Designing an antibody Fv against a RidA family protein

Target, a RidA family protein from a Myxococcales bacterium: MSKFAVVSTDVPAPIGPYSAAIATTGARTIYVSGQIAINPATQVFEDGDVASQTHMVMRNLGAVLRAGGATYSDLVKVTVYLRDMADFPAVNAIYGTYLSQPFPARATVQAAGLPRAAAVEIDGIAVVDA

Starting Fv, with each chain numbered sequentially: VH: QVQLVQSGAEVKKPGESVKVSCKASGYNFEIYFIHWVRQAPGQGLEWMGWILALKDKTQYNEKFKGRVTITADKSTSTAYMELSSLRSEDTAVYYCARGVVSLDYWGQGTTVTVSS VL: DIQMTQSPSSLSASVGDRVTITCKASQNEESSLAWYQQKPGKAPKLLISSATKLQSGVPSRFSGSGSGTDFTLTISSLQPEDFATYFCQQWFLQPATFGQGTKVEIK

The predicted pose of the binder on its target:
């Protein structure tokens, strides 16, 4: 098993789709560049609402992972960058529909600016056995 | 423009089931949540659950304890809510609404009357 | 469950009045609060999301403020079409819950 959640009663319990930490023993690490809502077929940034942008970002993340021989379940670390922290609940709800336990470790921050004035950008680290 | 159009009013007896439809148009149906919210006469609003058709995922208010089933048909852009084992306190207007957490577009409502 | 208590339950006002409606959450919900307007026989209409974000097409006389447990909807100059019932809704924790409503009536 290349990925497992670190659990402790001495730390705050997760209140969303993340783990306090992920431990890994996998041999190959994949670092995924931050994804924004660029449509890969048209190469155009789609300036839709935060919901539509989050779906596109998560699908772009999935596509990069698959190209590297991984899936969402191989994610060990994710960083979510928001233009506006008020969008966090909506982004979080959609994000969680793409993942399953054990969830990657995660940080979420409001950025002073994002490329193309995107509403959301997400990067990640995955680890696979082979 | 975004529209949600619901099926017509229903009159039911206790113990029966009701299935309300919600036809969506004017947006990409499968990437937004469809929520179901009910309002008993003279009462406030009560969240029942949601479906995200893209992932075929649902979440339910535990208050309904398996009596509610929410489904969607992507080919017709239609969501359904079925409530079983009806009781008189289930008499309400049932709304579908689009959104993720806040609900930006609502159907017109479907009145369900449960009487013996 | 997070309980939402609105004040007042009803009020009477004249066209042009400044109207203030409050919503109090039983626990901290940050800014995860929405305001809805509902006219008799109609579905609710979203006015404000995330406590302060005015929805497209909603007149600028509507504004929201607050965070944590205390939230306010303000109508700066009441218009004839604003006579309705107003609901707050939290979406911080499931199940999503609504306030009991505030009816704004013509004086």
């Amino acid at each position: 098993m290349s990925k497992f959640a670190v659990v402790s009663t001495d730390v705050p319990a997760p209140i969303g789709p993340y783990s306090a930490a992920i431990a890994t023993t996998g041999a190959r690490t994949i670092y995924v560049s931050g994804q924004i809502a660029i449509n890969p077929a048209t190469q155009v940034f789609e300036d839709g609402d935060v919901a539509s942008q989050t779906h596109m970002v998560m699908r772009n993340l999935g596509a990069v992972l698959r190209a590297g021989g991984a899936t969402y379940s191989d994610l060990v670390k994710v960083t979510v960058y928001l233009r506006d922290m008020a969008d966090f609940p909506a982004v979080n709800a959609i994000y969680g529909t793409y993942l399953s336990q054990p969830f990657p470790a995660r940080a979420t921050v409001q950025a002073a600016g994002l490329p193309r004035a995107a509403a959301v950008e997400i990067d990640g680290i995955a680890v696979v056995d082979a | 423009q975004v529209q949600l159009v619901q099926s017509g009013a229903e009159v039911k007896k206790p113990g029966e089931s009701v299935k309300v439809s919600c036809k969506a148009s004017g947006y990409n149906f499968e990437i937004y949540f469809i929520h179901w919210v009910r309002q008993a006469p003279g009462q406030g609003l009560e969240w029942m659950g949601w479906i995200l058709a893209l992932k075929d995922k649902t979440q339910y208010n535990e208050k309904f304890k398996g009596r509610v089933t929410i489904t969607a048909d992507k080919s017709t852009s239609t969501a359904y809510m079925e409530l079983s084992s009806l009781r008189s306190e289930d008499t309400a207007v049932y709304y579908c609404a689009r959104g993720v957490v806040s609900l930006d577009y609502w159907g017109q409502g479907t009145t369900v009357t449960v009487s013996s | 469950d997070i309980q939402m208590t609105q004040s007042p339950s009803s009020l009477s006002a004249s066209v042009g009045d400044r109207v203030t409606i409050t919503c109090k959450a039983s626990q901290n919900e940050e800014s995860s609060l929405a305001w809805y307007q509902q006219k008799p026989g109609k579905a609710p209409k979203l006015l404000i999301s995330s406590a302060t974000k005015l929805q497209s097409g909603v007149p600028s006389r509507f504004s929201g403020s607050g965070s944590g447990t205390d939230f306010t909807l303000t109508i700066s100059s009441l218009q004839p079409e604003d006579f309705a019932t107003y609901f707050c809704q939290q979406w911080f924790l499931q199940p999503a819950t609504f306030g009991q409503g505030t009816k704004v009536e013509i004086k």

Everything said here about structure and binding comes from computed predictions, not from measurements.

1. The first variant was heavy V100M + light S32M. In the starting design, which served as the reference, heavy Val100 of CDR-H3 packed against target Ala90 and Ile94, while light Ser32 of CDR-L1 only grazed target Pro89. Computed binding went down sharply, and the variant could not be placed reliably on the target. Methionine is hydrophobic like valine, but longer and more flexible, so it may have fitted this helical surface poorly. Either change could have been responsible.

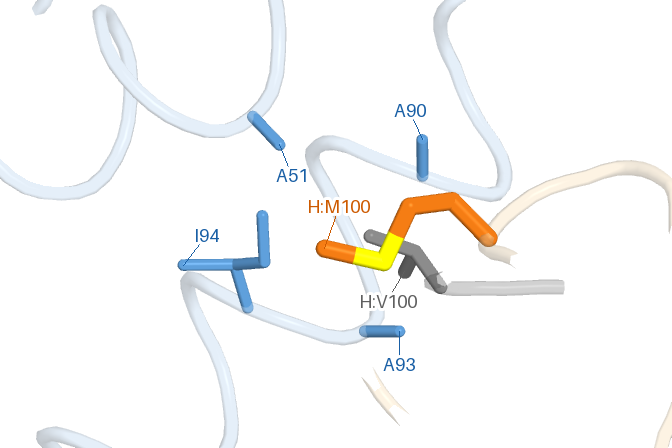
Heavy V100M is shown near target Ala51, Ala90, Ala93 and Ile94, with the old side chain gray, the new one orange and target residues blue. In every panel, a dashed line is a polar contact in that particular model; the text goes by what most predictions agree on, which may be fewer bonds.

2. Heavy V100G + light S32R altered the same positions, the valine on target Ala90 and Ile94 and the serine beside target Pro89. This variant was expected to be a much weaker binder, with no dependable pose. Glycine removed a nonpolar side chain, and arginine put bulk and charge near a proline, but the pair did not reveal the cost of each.

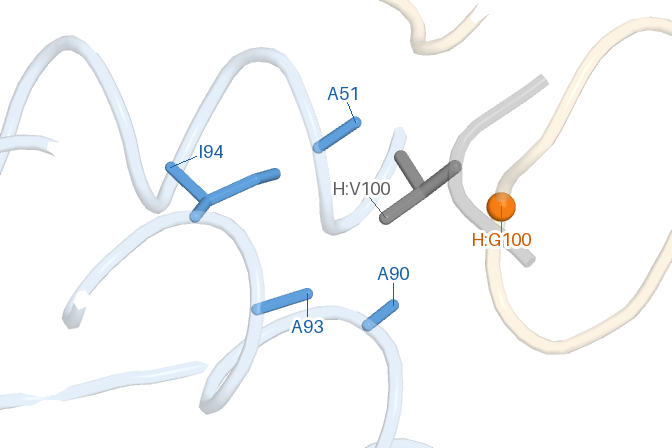
Heavy V100G is shown with target Ala51, Ala90, Ala93 and Ile94.

3. Next came heavy L52Y + light S32V. Heavy Leu52, in CDR-H2, lay against target His55 and Thr97, and light Ser32 was at the edge of target Pro89. Predicted binding was greatly reduced, and the model settled on no clear arrangement. A rigid aromatic ring may have been hard to accommodate where leucine met both helical residues, although the light-chain valine could also have contributed.

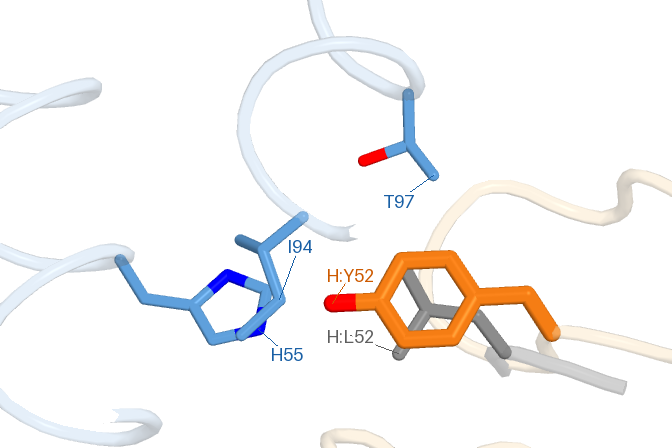
Heavy L52Y is shown with target His55, Ile94 and Thr97.

4. Heavy V100G was then tested alone, removing the side chain that rested on target Ala90 and Ile94. The change was predicted to destabilize the complex severely, again leaving the pose uncertain. It was therefore sufficient for a loss like that of variant 2. The valine probably supplied important hydrophobic packing, and glycine may also have loosened the loop.

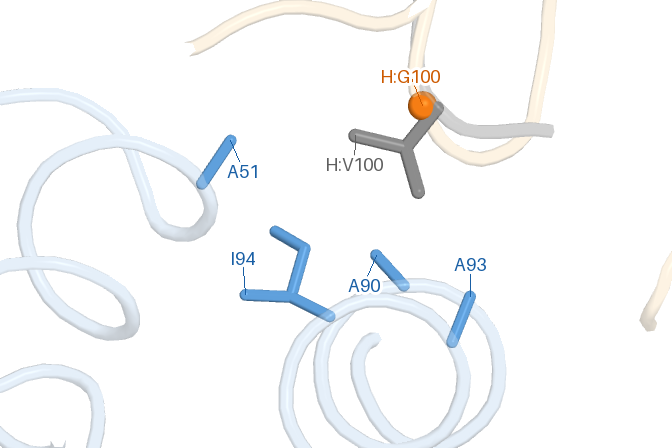
The single change heavy V100G is shown beside target Ala51, Ala90, Ala93 and Ile94.

5. This variant combined heavy Y32R + heavy K55V. Heavy Tyr32, in CDR-H1, hydrogen-bonded to target Asp49 and packed against it and Ala51. Heavy Lys55, in CDR-H2, lay along target Thr97 and Tyr98. Computed binding went down, and no trustworthy pose emerged. Arginine can pair with aspartate in principle, but it may not have replaced the packing of the tyrosine ring. Valine may likewise have been too short to cover the lysine's partners. The two effects could not be separated.

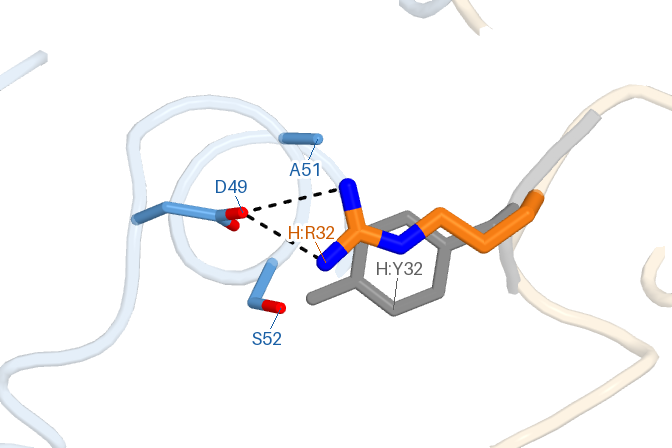
Heavy Y32R is shown with target Asp49, Ala51 and Ser52.

6. Heavy K55Y + light S32D replaced the lysine on target Thr97 and Tyr98 and the serine near target Pro89. Together they were predicted to weaken binding greatly. Without a reliable pose, the explanation was tentative: tyrosine lacks lysine's flexibility and charge, and aspartate may have been costly to bury beside a nonpolar ring.

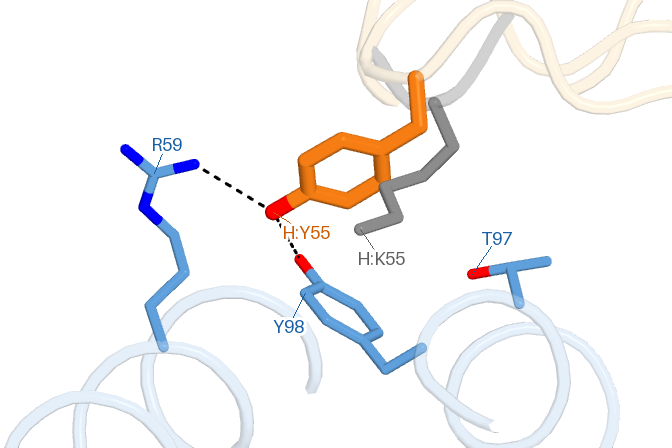
Heavy K55Y is shown with target Arg59, Thr97 and Tyr98.

7. In heavy F33Y + light S32M, the old residues were a CDR-H1 phenylalanine packed on target Ala93 and the serine skimming target Pro89. A far weaker binder was expected, and its position on the target was unresolved. The added hydroxyl may have lacked room or a polar partner. However, light S32M had also been part of variant 1, so it remained an equally plausible cause.

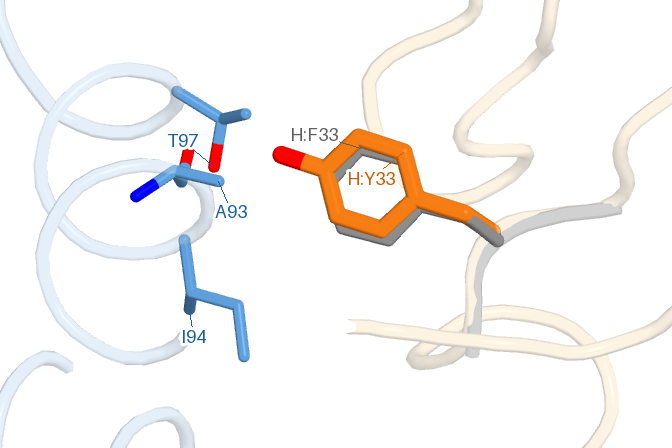
Heavy F33Y is shown near target Ala93, Ile94 and Thr97, with the variant laid onto the earlier design's pose.

8. Heavy K55R exchanged one long, positive side chain for another at the site touching target Thr97 and Tyr98. Predicted binding was improved, and this variant became the reference. Arginine packed against the same residues, so the contacts alone did not explain the gain. Its flat guanidinium group may have offered a better surface while preserving lysine's reach and charge.

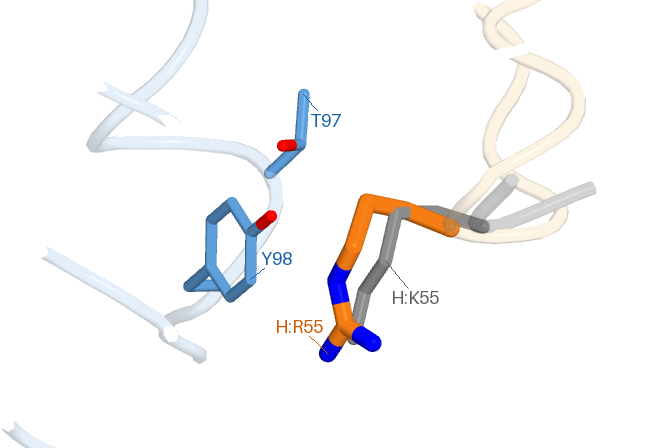
Heavy K55R is shown with target Thr97 and Tyr98.

9. Light W91F + light F92L changed neighbors in CDR-L3. Light Trp91 packed on target Pro89, and light Phe92 on Ile15 in a target loop. The pair was predicted to stabilize the complex, and both changes were carried into the new reference. Light Phe91 stayed on Pro89, light Leu92 had no persistent target contact, and heavy Val101 gained packing against target Ala90. The smaller ring at light 91 may have let CDR-H3 settle closer, though neither change was tested alone.

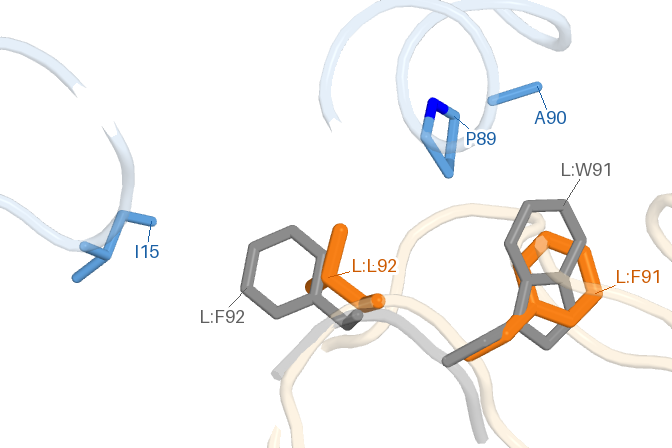
Light W91F + light F92L is shown with target Ile15, Pro89 and Ala90.

10. Light L92F + light P95T restored the original phenylalanine and replaced a CDR-L3 proline. Neither outgoing residue touched the target consistently. Computed binding went up, making this the reference. Light Phe92 regained target Ile15, while light Thr95 made no steady contact. Elsewhere, light Ser32 packed on target Pro89, light Phe91 shifted from Pro89 to target Ala93, and light Gln94 hydrogen-bonded to the backbone of Ala93. Heavy Phe33 lost packing it had in the previous reference against target Ile94 and Thr97. Removing the proline may have let the loop rearrange, but the restored ring could equally have produced the gain.

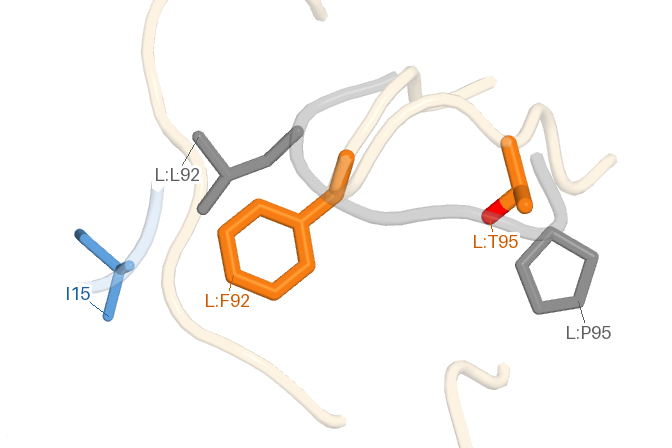
Light L92F + light P95T is shown with target Ile15, with the old binder laid onto the new pose.

11. The next variant was heavy I31L + light S32G. Heavy Ile31, in CDR-H1, packed on target Ser52 and His55 and hydrogen-bonded to His55 through its own backbone. Light Ser32 now rested on target Pro89. Predicted binding was essentially unchanged, and the reference was retained. Leucine reproduced the isoleucine's contacts, as suited a similar side chain on the same backbone. Glycine only brushed Pro89, suggesting that the serine's packing mattered little, unless the changes offset each other.

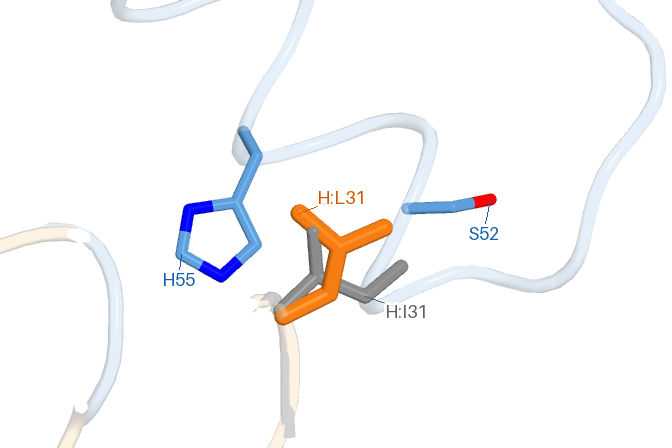
Heavy I31L is shown with target Ser52 and His55.

12. Heavy L52F + heavy R55Y put two aromatic rings into CDR-H2. Heavy Leu52 touched target His55 and Thr97. In the current reference, heavy Arg55 packed on target Thr97 and Tyr98 and also hydrogen-bonded to the Thr97 backbone. Computed binding went down steeply. Heavy Phe52 kept only Thr97, and heavy Tyr55 only Tyr98. Heavy Leu54 lost target His55, and light Gln94 lost its bond to target Ala93. There were gains too: heavy Phe33 packed on Thr97, heavy Lys57 bonded to its backbone, and light Glu30 touched target Phe88. The rings probably shifted the Fv into a poorer fit, consistent with variants 3 and 6, although neither ring was isolated.

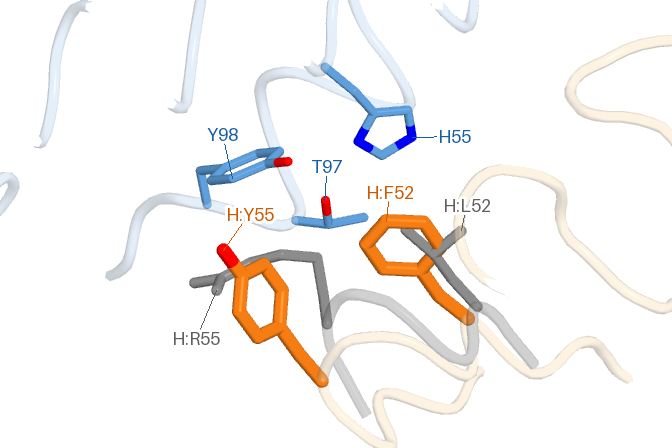
Heavy L52F + heavy R55Y is shown with target His55, Thr97 and Tyr98.

13. Heavy V100W + light Q94I replaced the valine on target Ala90 and Ile94 and the glutamine bonded to the backbone of target Ala93. The combination was predicted to weaken binding drastically and gave no credible pose. Tryptophan was probably too large for the valine's site, and isoleucine cannot form a side-chain hydrogen bond. With variants 1, 2 and 4, this suggested that heavy 100 needed a closely matched size.

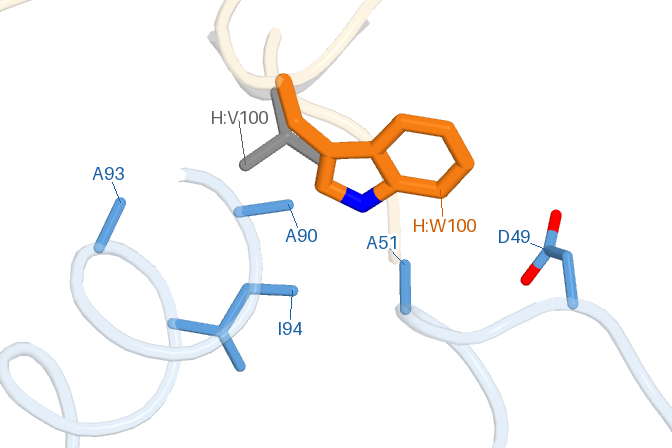
Heavy V100W is shown with target Asp49, Ala51, Ala90, Ala93 and Ile94.

14. Heavy R55T + light E29K changed the arginine that bonded to target Thr97 and packed on it and Tyr98, along with a CDR-L1 glutamate in faint contact with target Pro89. This variant was expected to be a weaker binder. Neither new residue held a steady target contact. Heavy Phe33 gained packing on Thr97 and heavy Lys57 bonded to its backbone, evidently without compensating. Threonine's short reach was the likelier cause, though the charge reversal could also have mattered.

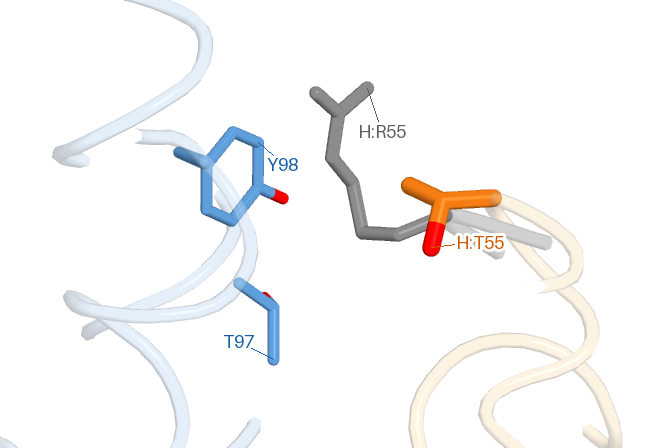
Heavy R55T is shown with target Thr97 and Tyr98.

15. Light L93Q made a CDR-L3 residue polar where leucine had packed on target Ile15. Predicted binding stayed about the same, so the change was not adopted. Glutamine kept the packing and added a hydrogen bond to the Ile15 backbone. That bond may only have repaid the cost of taking a polar group out of water.

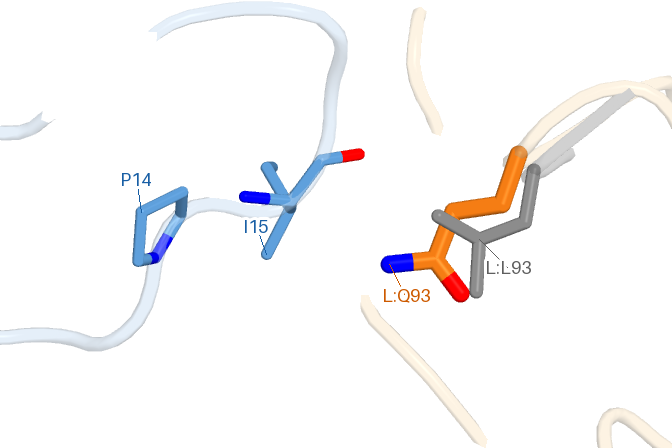
Light L93Q is shown with target Pro14 and Ile15.

The best design was variant 10, which differed from the start by heavy K55R + light W91F + light P95T. It was expected to be a much stronger binder than the starting Fv, and its interface was modelled with confidence.

Final Fv: VH: QVQLVQSGAEVKKPGESVKVSCKASGYNFEIYFIHWVRQAPGQGLEWMGWILALRDKTQYNEKFKGRVTITADKSTSTAYMELSSLRSEDTAVYYCARGVVSLDYWGQGTTVTVSS VL: DIQMTQSPSSLSASVGDRVTITCKASQNEESSLAWYQQKPGKAPKLLISSATKLQSGVPSRFSGSGSGTDFTLTISSLQPEDFATYFCQQFFLQTATFGQGTKVEIK

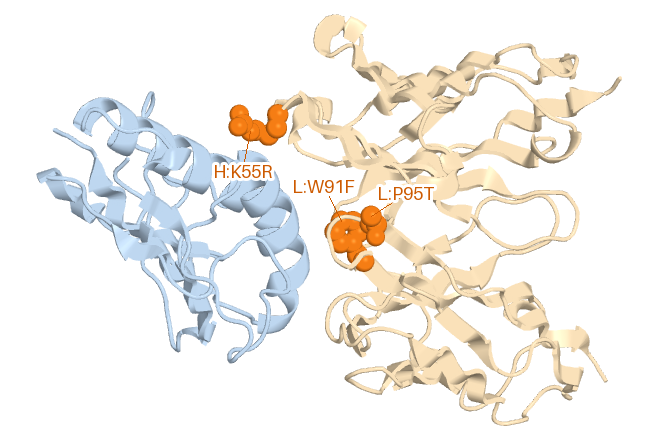
The whole final complex is shown with the target pale blue, the binder pale orange and the side chains that differ from the start as orange spheres.

The predictions favored close, mostly nonpolar packing on the target helix bearing Pro89, Ala90, Ala93 and Ile94. Compact valines at heavy 100 and 101 and phenylalanines at heavy 33 and light 91 covered it, and light Gln94 bonded to its backbone. At target Thr97 and Tyr98, they favored a long, positive side chain at heavy 55, arginine over lysine. Heavy Leu52 bridged target Thr97 and His55, and either isoleucine or leucine at heavy 31 served target Ser52 and His55. Around the edge, heavy Tyr32 bonded to target Asp49, light Lys53 formed a salt bridge with target Asp84, and light Phe92 and Leu93 packed on target Ile15, with glutamine tolerated at light 93. Threonine at light 95 belonged to the favored loop without steadily touching the target.

The clearest thing to avoid was glycine at heavy 100. Evidence from paired changes also argued against larger residues there, aromatic rings at heavy 52 or 55, short side chains at heavy 55, and anything bigger than serine at light 32.